Substitutions in a nanobody directed at a Pseudorhizobium hydrolase

A lysine stands out from a helix of the target, a hydrolase from Pseudorhizobium, with small alanines and acidic residues for neighbours. This helix, a second helix and nearby loops form the site addressed by a 120-residue nanobody. All structures and effects on binding described here are a prediction model's estimates, and none has been measured.

Target sequence: MIYFTSDTHFGDARVLRIDRRPFANMVEHDAALIKTWNDTIGPDDEVWHLGDVMSSRSTEDAELLLSRLNGRKHLVIGNNDPVPVTQAAAWASVQHYAEIRLGDQLLVLCHYAFRTWNQMSKKSVNLHGHSHGRLKPVPRQFDVGVDARQLRPVTLEELTQP

Starting nanobody sequence: QVQLQESGGGLVQPGGSLRLSCAASGSTSNIIVMGWYRQDPGKGRELVALIIGEKFKRYAGSVKGRFTISRDNAKNTVYLEMSSLKPEDTAVYYCNAESYGLYGRHEDFWGQGTQVTVSS

This is the structural model for those sequences.
């Protein structure tokens, strides 16, 4: 199964104020996101994280965090992902932009929402983060950030259901 | 080490209520996640409810609206209030506690289990 998520911001206390995530402190926040990730994503599953992973700037911290999280992990780099985090060996791939296919469906992946995107006229789907659930939706464009998705990773099927 | 002591199980009629308690003792300062799991014979344990801190709660779909988890951090005790009990809720209920470390070790602790039987 392939999942999508974004803007987890592990260890980033700003999200409690700015995004009003429902936790008393960062210890509870991080525990909830790890628990929810692992309850959703199994060890043989695949996940695309569309950026803004964590507040630490340490490769070692990134390796330790990623070792706690189930699944084969791909990173699409966000504006708050420093080079040391992107260098963690636990990432199966790291890029600023990706296009993937699920069956006949082309997915265009970037941390940012595009105004237009590759094969938009051929009904391709744009998945993004960054906006923390605050961007007005447009057809075939989905914010996969945790603030938009009940603090959990989602499948394409879940995003496209009415 | 963390030790978990469950209480409150028993026999109840369908539609009845029970309250389970689980007291944690020992090195409890790192215990952030607590919860209740249940197990039928020959099957794995399934999540019933969990609580992180005192406010963040999650429930299995089969118990949502009927069960309530709560936690008293001063007493290191987690509770499961069970109402509108059904025969399919019959199981051994286990308390679980998890130590938390974003970049460190994760440890699970389990109680001995308490039997809940819902039968007329």
């Amino acid at each position: 199964m392939i999942y999508f998520t974004s803007d987890t911001h592990f260890g980033d206390a700003r999200v409690l104020r700015i995004d009003r995530r429902p936790f008393a402190n960062m210890v509870e926040h991080d525990a909830a996101l790890i628990k929810t990730w692992n309850d959703t994503i199994g060890p043989d599953d695949e996940v695309w994280h569309l950026g803004d992973v964590m507040s630490s700037r340490s490769t070692e911290d990134a390796e330790l965090l990623l070792s706690r999280l189930n699944g084969r992990k791909h990173l699409v780099i966000g504006n708050n992902d420093p080079v040391p985090v992107t260098q963690a060996a636990a990432w199966a791939s790291v890029q600023h932009y990706a296009e993937i296919r699920l069956g006949d469906q082309l997915l265009v992946l970037c941390h940012y929402a595009f105004r237009t995107w590759n094969q938009m006229s051929k009904k391709s789907v744009n998945l993004h983060g960054h906006s923390h659930g605050r961007l007005k939706p447009v057809p075939r464009q989905f914010d996969v950030g945790v603030d938009a998705r009940q603090l959990r990773p989602v499948t394409l099927e879940e995003l496209t259901q009415p | 080490q963390v030790q978990l002591q469950e209480s409150g199980g028993g026999l109840v009629q369908p539609g009845g209520s029970l309250r389970l308690s689980c007291a944690a003792s020992g090195s409890t300062s790192n215990i952030i996640v607590m919860g209740w799991y249940r197990q039928d014979p020959g099957k794995g344990r399934e999540l019933v409810a969990l609580i992180i801190g005192e406010k963040f709660k999650r429930y299995a779909g089969s118990v949502k609206g009927r069960f309530t988890i709560s936690r008293d951090n001063a007493k290191n005790t987690v509770y499961l209030e069970m109402s509108s009990l059904k025969p399919e809720d019959t199981a051994v209920y286990y308390c679980n506690a998890e130590s938390y470390g974003l970049y460190g070790r994760h440890e699970d602790f389990w109680g001995q289990g308490t039997q809940v039987t819902v039968s007329s």

Numbering is sequential along each chain and follows no antibody scheme. Every substitution is in the nanobody, and each mutant is built on and compared with the incumbent, the best design up to that point.

The mutant p.Gly53Leu replaces a CDR2 glycine that only grazes target Glu28. In a word, its predicted binding is worse, and by a wide margin. The model cannot place the mutant reliably on the target. The loop may lack room for a leucine, or may need a backbone shape that glycine adopts more easily.

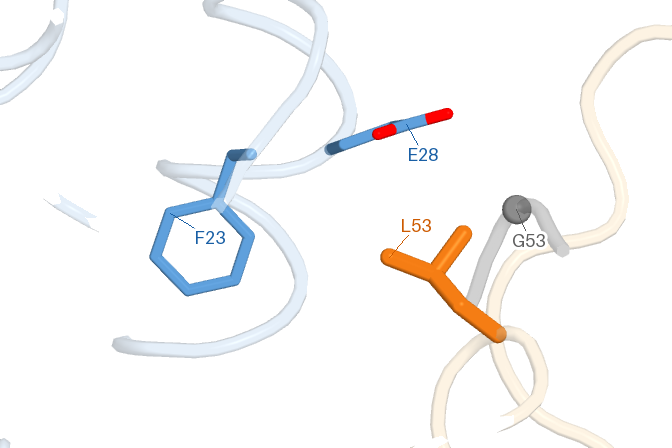
Position 53 in p.Gly53Leu near target Phe23 and Glu28, with the old residue in gray, the new in orange and the target's residues in blue. In every panel, a dashed line is a polar contact in that particular model; the text follows the consensus of the predictions, so the two can differ.

In CDR3, p.Tyr103Arg replaces a ring that rests against target Met54, Asp61 and Leu64. Predicted binding is severely impaired, and no dependable binding geometry emerges. Although an aspartate is nearby, the methionine and leucine probably suit an aromatic face better than a flexible, charged chain.

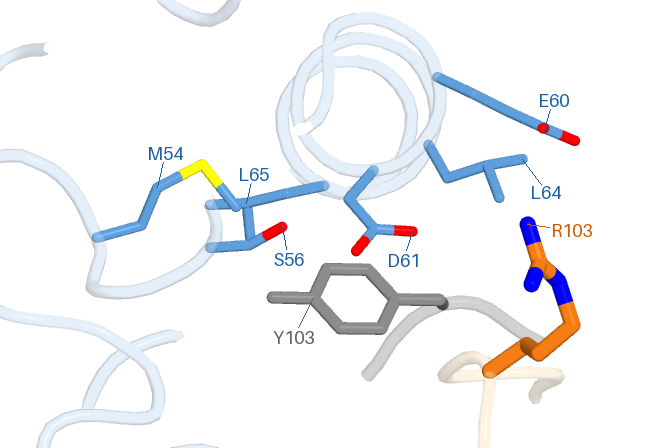
The p.Tyr103Arg mutant laid onto the incumbent's pose, near target Met54, Asp61, Leu64 and Leu65.

The substitution p.Ile52Lys alters a CDR2 residue lying against target Glu28, Ala31 and Ala32. Here, modelled binding gets much worse, and the nanobody's position becomes uncertain. The alanines offer a flat, nonpolar stretch of helix, and covering it with a charge may cost more than any pairing with Glu28 could repay.

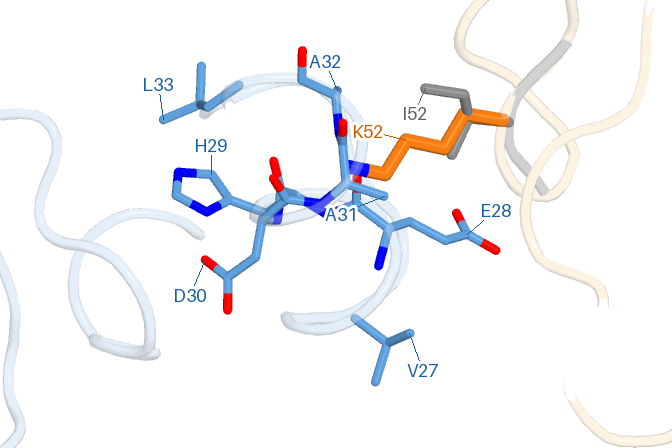
The p.Ile52Lys mutant laid onto the incumbent's pose, beside target residues Val27 to Leu33.

In p.Gly101Ser, the CDR3 glycine being replaced makes a backbone hydrogen bond to target Arg68. The predicted effect is best summed up as neutral. Serine keeps that bond, which needs no particular side chain, and adds no contact. The starting design remains the incumbent.

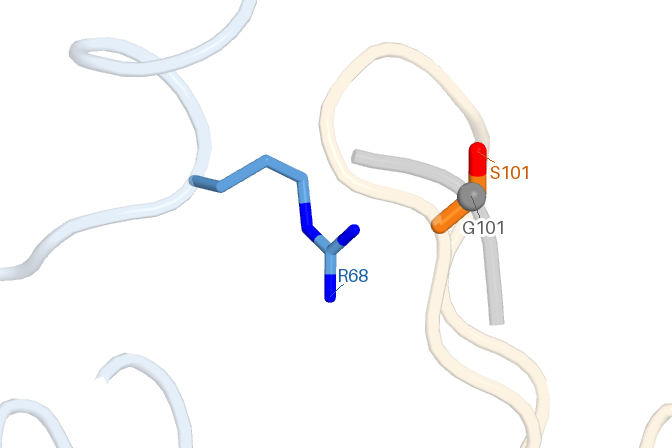
Position 101 in p.Gly101Ser with target Arg68.

The mutant p.Tyr103Phe/p.Gly104Leu removes the hydroxyl from the ring contacting target Met54, Asp61 and Leu64, and enlarges the adjacent glycine, which brushes target Arg68. Computed binding is impaired, and the complex is too uncertain for contacts to be assigned. This mutant alone cannot show which substitution is responsible.

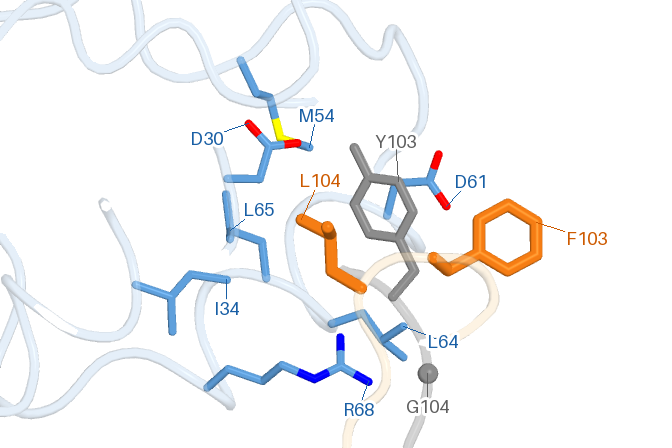
The p.Tyr103Phe/p.Gly104Leu pair with target residues including Met54, Asp61, Leu64 and Arg68.

In CDR2, p.Ile52Leu/p.Glu54Tyr changes the isoleucine over target Glu28, Ala31 and Ala32, together with a glutamate at the fringe of Glu28. With this pair, predicted binding gets far worse, and the model settles on no credible arrangement. Leucine branches differently from isoleucine and may fit the helix poorly, but the bulky tyrosine could equally be at fault.

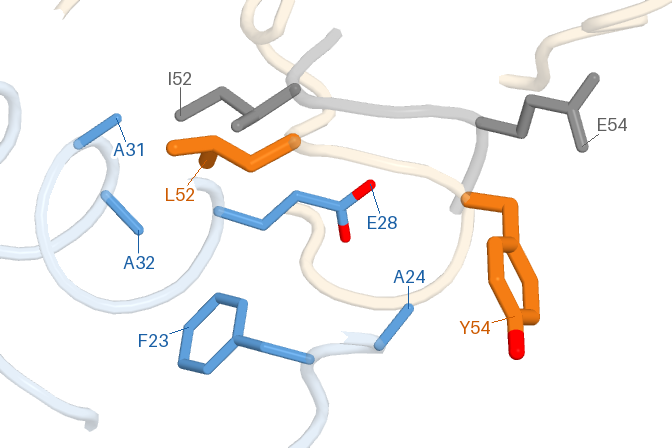
The p.Ile52Leu/p.Glu54Tyr pair with target Phe23, Ala24, Glu28, Ala31 and Ala32.

The substitution p.Ile32Val shortens a CDR1 side chain that touches target Val27, Glu28 and Ala31. The prediction, in a word, is neutral. Valine retains Val27 and Glu28 but no longer reaches Ala31, and nanobody Leu50 loses touch with target Lys35. Neither contact appears to matter much here, and the incumbent is kept.

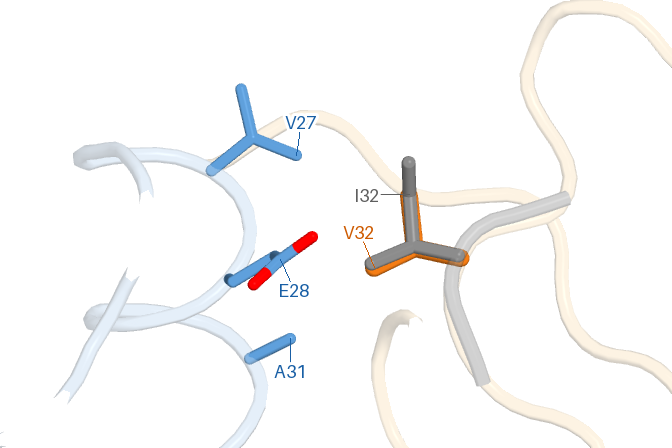
Position 32 in p.Ile32Val with target Val27, Glu28 and Ala31.

The mutant p.Leu50Asp/p.Ile52Arg puts charges in place of two CDR2 residues, one against target Lys35 and the other against Glu28, Ala31 and Ala32. Binding is predicted to be heavily impaired, with no trustworthy placement of the nanobody. The charges look complementary to Lys35 and Glu28, but such pairs must repay the loss of both bound water and nonpolar contact. The result resembles that of lysine at position 52, although the two substitutions are not separated.

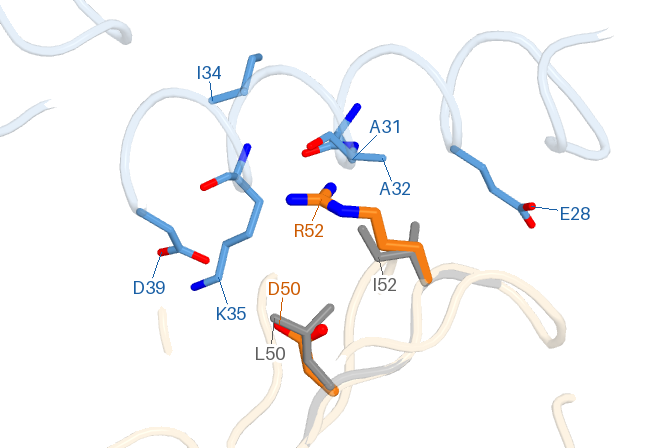
The p.Leu50Asp/p.Ile52Arg mutant laid onto the incumbent's pose, near target Glu28, Ala31, Ala32 and Lys35.

In CDR3, p.Tyr100Trp/p.Gly104Leu enlarges both the ring lying on target Ala31 and Ile34 and the glycine that skims target Arg68. For this mutant, predicted binding gets much better, and it becomes the incumbent. Trp100 keeps the tyrosine's partners, while Leu104 lies against Arg68. Nanobody Tyr103 gains target Asp30 and Leu65, and nanobody Val33 meets target Lys35. Lost are the hydrogen bond from framework Tyr37 to Lys35 and the contacts of nanobody Ile52 with Ala31 and Leu102 with Asp30. The larger side chains plausibly seat CDR3 more fully between the target helices, though neither can be credited alone.

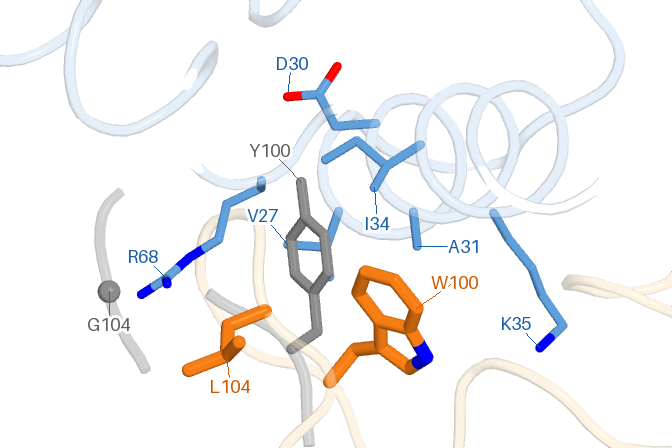
The p.Tyr100Trp/p.Gly104Leu pair with target Val27, Asp30, Ala31, Ile34, Lys35 and Arg68.

On this background, p.Tyr103Phe takes the hydroxyl from a ring now surrounded by target Asp30, Ile34, Met54, Leu64 and Leu65. The computed verdict is worse. Phenylalanine keeps all these neighbours and adds target Phe10, so the contacts do not explain the decline. A polar group on the ring may be useful at this pocket's acidic rim, and its absence may also have hurt the earlier double mutant containing Phe103.

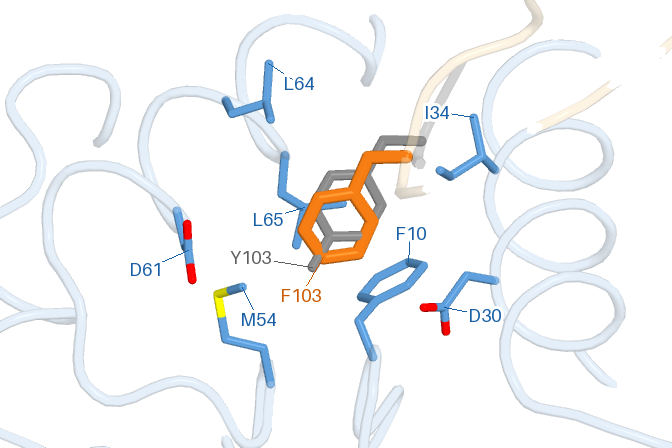
Position 103 in p.Tyr103Phe with target Phe10, Asp30, Ile34, Met54, Asp61, Leu64 and Leu65.

The substitution p.Arg58Leu removes a CDR2 arginine that forms a salt bridge with target Asp39. Predicted binding is preserved. Leucine still touches Asp39, without the charge pairing. Nanobody Ile52 gains target Ala31 and Lys35, and Tyr103 exchanges target Leu65 for Asp61, while nanobody Val33 and Phe56 lose target Lys35 and Leu151, respectively. The bridge may be worth little, or these shifts may offset its loss. The incumbent keeps its arginine.

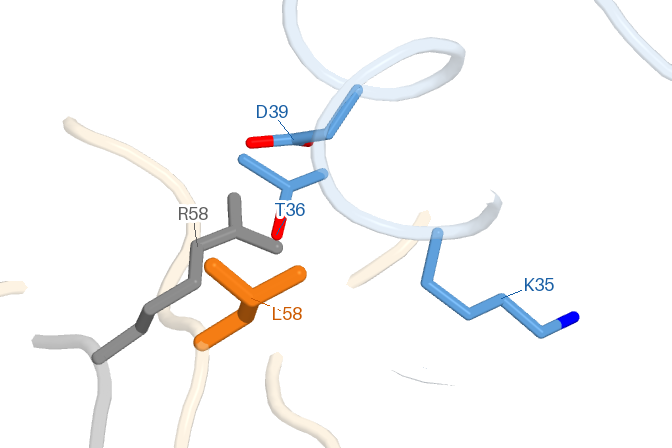
Position 58 in p.Arg58Leu with target Lys35, Thr36 and Asp39.

The mutant p.Tyr103Trp places a larger ring system among the tyrosine's partners, target Asp30, Ile34, Met54, Leu64 and Leu65. In this case, modelled binding gets better, and the substitution is carried forward. Tryptophan retains those partners, reaches target Asp61 and forms a hydrogen bond to Asp30. Indole combines a broad nonpolar face with a hydrogen-bond donor, which would fit the poorer predictions for both arginine and phenylalanine.

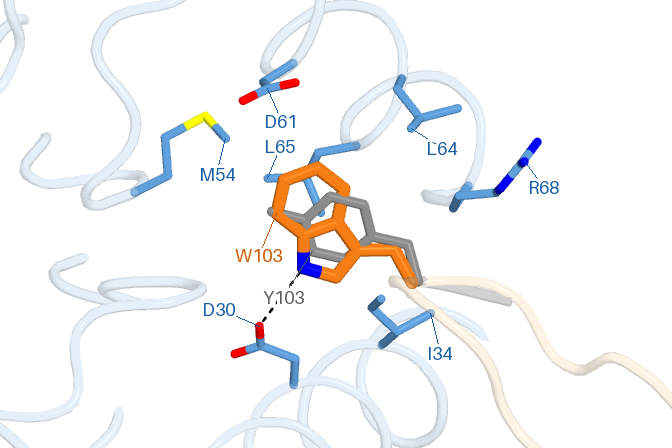
Position 103 in p.Tyr103Trp with target residues including Asp30, Ile34, Met54, Asp61, Leu64 and Leu65.

With Trp103 in place, p.Ile32Val shortens an isoleucine that now contacts target Val27 and Glu28. One word covers the predicted effect: neutral. Valine holds only Glu28, suggesting that this edge of the interface tolerates a slightly smaller side chain. Isoleucine stays in the incumbent.

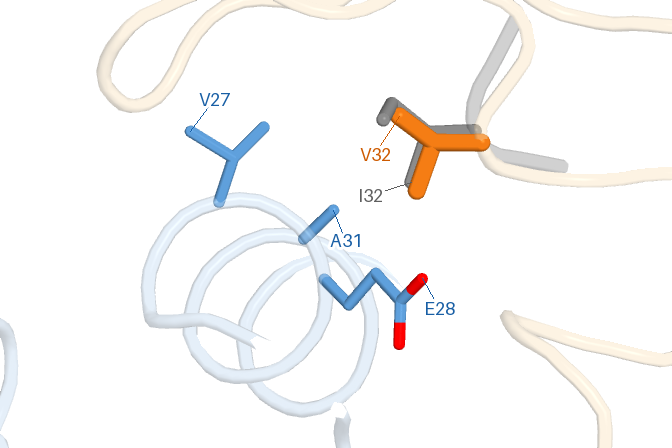
Position 32 in p.Ile32Val on the Trp103 background, with target Val27, Glu28 and Ala31.

On the same background, p.Arg58Leu replaces an arginine that no longer pairs with target Asp39 and makes only glancing contact with target Thr36. Predicted binding is improved, and this mutant becomes the incumbent. Leu58 settles against target Lys35, presumably along its hydrocarbon stem. Nanobody Ile52, Trp100 and Trp103 gain target Ala31, Val27 and Phe10, respectively. Trp103 gives up its hydrogen bond to Asp30, and nanobody Lys55 and Phe56 part from target Pro22 and Leu151. The substitution may help now, where it was neutral before, because there is no salt bridge left to sacrifice.

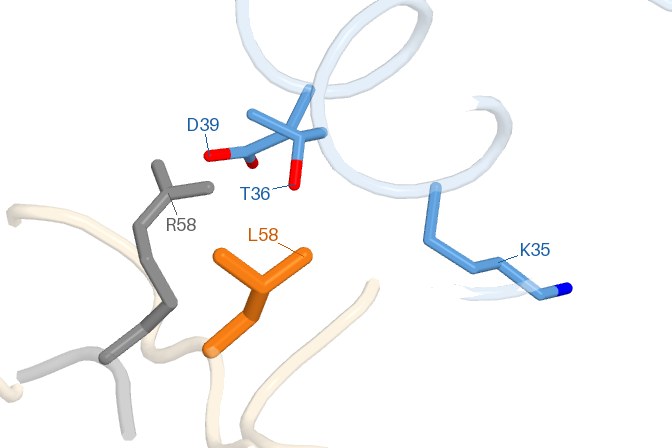
Position 58 in p.Arg58Leu on the Trp103 background, with target Lys35, Thr36 and Asp39.

The substitution p.Gly101Tyr adds a ring at a CDR3 position that now has no consistent contact with the target. As for computed binding, it stays about where it was. The tyrosine finds no lasting partner either, which probably explains its lack of effect. Nanobody Trp103 shifts its hydrogen bond from the backbone of target Asp61 to Asp30, and Leu104 trades target Asp30 for Leu64. The substitution is not adopted.

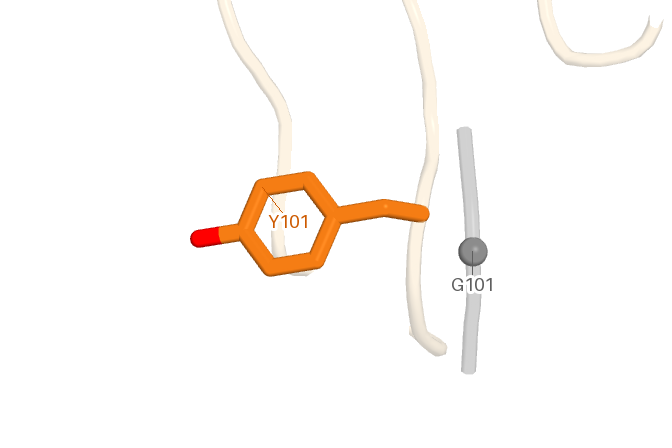
Position 101 in p.Gly101Tyr, with no target residue close enough to be drawn.

The best design overall is p.Arg58Leu/p.Tyr100Trp/p.Tyr103Trp/p.Gly104Leu. It is predicted to bind far better than the starting nanobody, and its interface is modelled with confidence.

Final nanobody sequence: QVQLQESGGGLVQPGGSLRLSCAASGSTSNIIVMGWYRQDPGKGRELVALIIGEKFKLYAGSVKGRFTISRDNAKNTVYLEMSSLKPEDTAVYYCNAESWGLWLRHEDFWGQGTQVTVSS

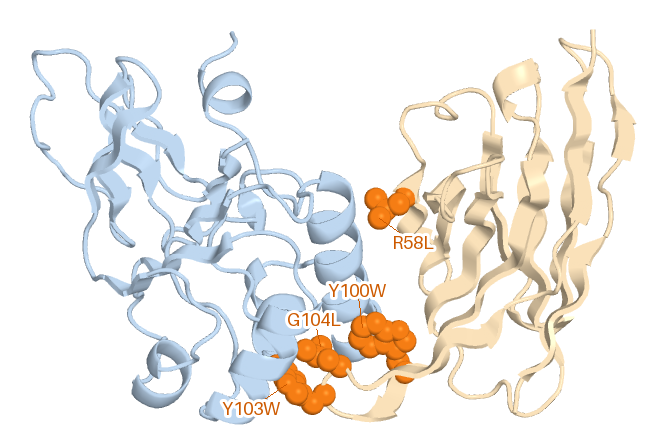
The whole final complex, with the target in pale blue, the nanobody in pale orange and the side chains that differ from the start as orange spheres.

Against this target, the predictions favor large aromatic and aliphatic side chains in CDR3. Position 103 does best with a ring that can also donate a hydrogen bond, and tryptophan there lies against target Phe10, Met54, Asp61 and Leu64. Trp100 and Leu104 are favored as a pair, the first covering target Val27 and Ala31 and the second Asp30, Ile34 and Leu65.

Along the lysine-bearing helix, the favored surface is mostly nonpolar. Nanobody Val33, Leu50, Ile52 and Leu58 surround target Lys35 while Glu98 pairs with its charge, and Ile52 and Phe56 cover target Ala32. Leucine at 58 is preferred once arginine has no salt bridge to make. Position 32 accepts isoleucine or valine, and position 101 gains nothing from serine or tyrosine. The predictions argue against arginine or phenylalanine at 103, leucine in place of Gly53, and new charges over the helix's nonpolar face. They also favor leaving Ile52 alone, since every mutant that replaces it, singly or with another substitution, is predicted to bind far worse.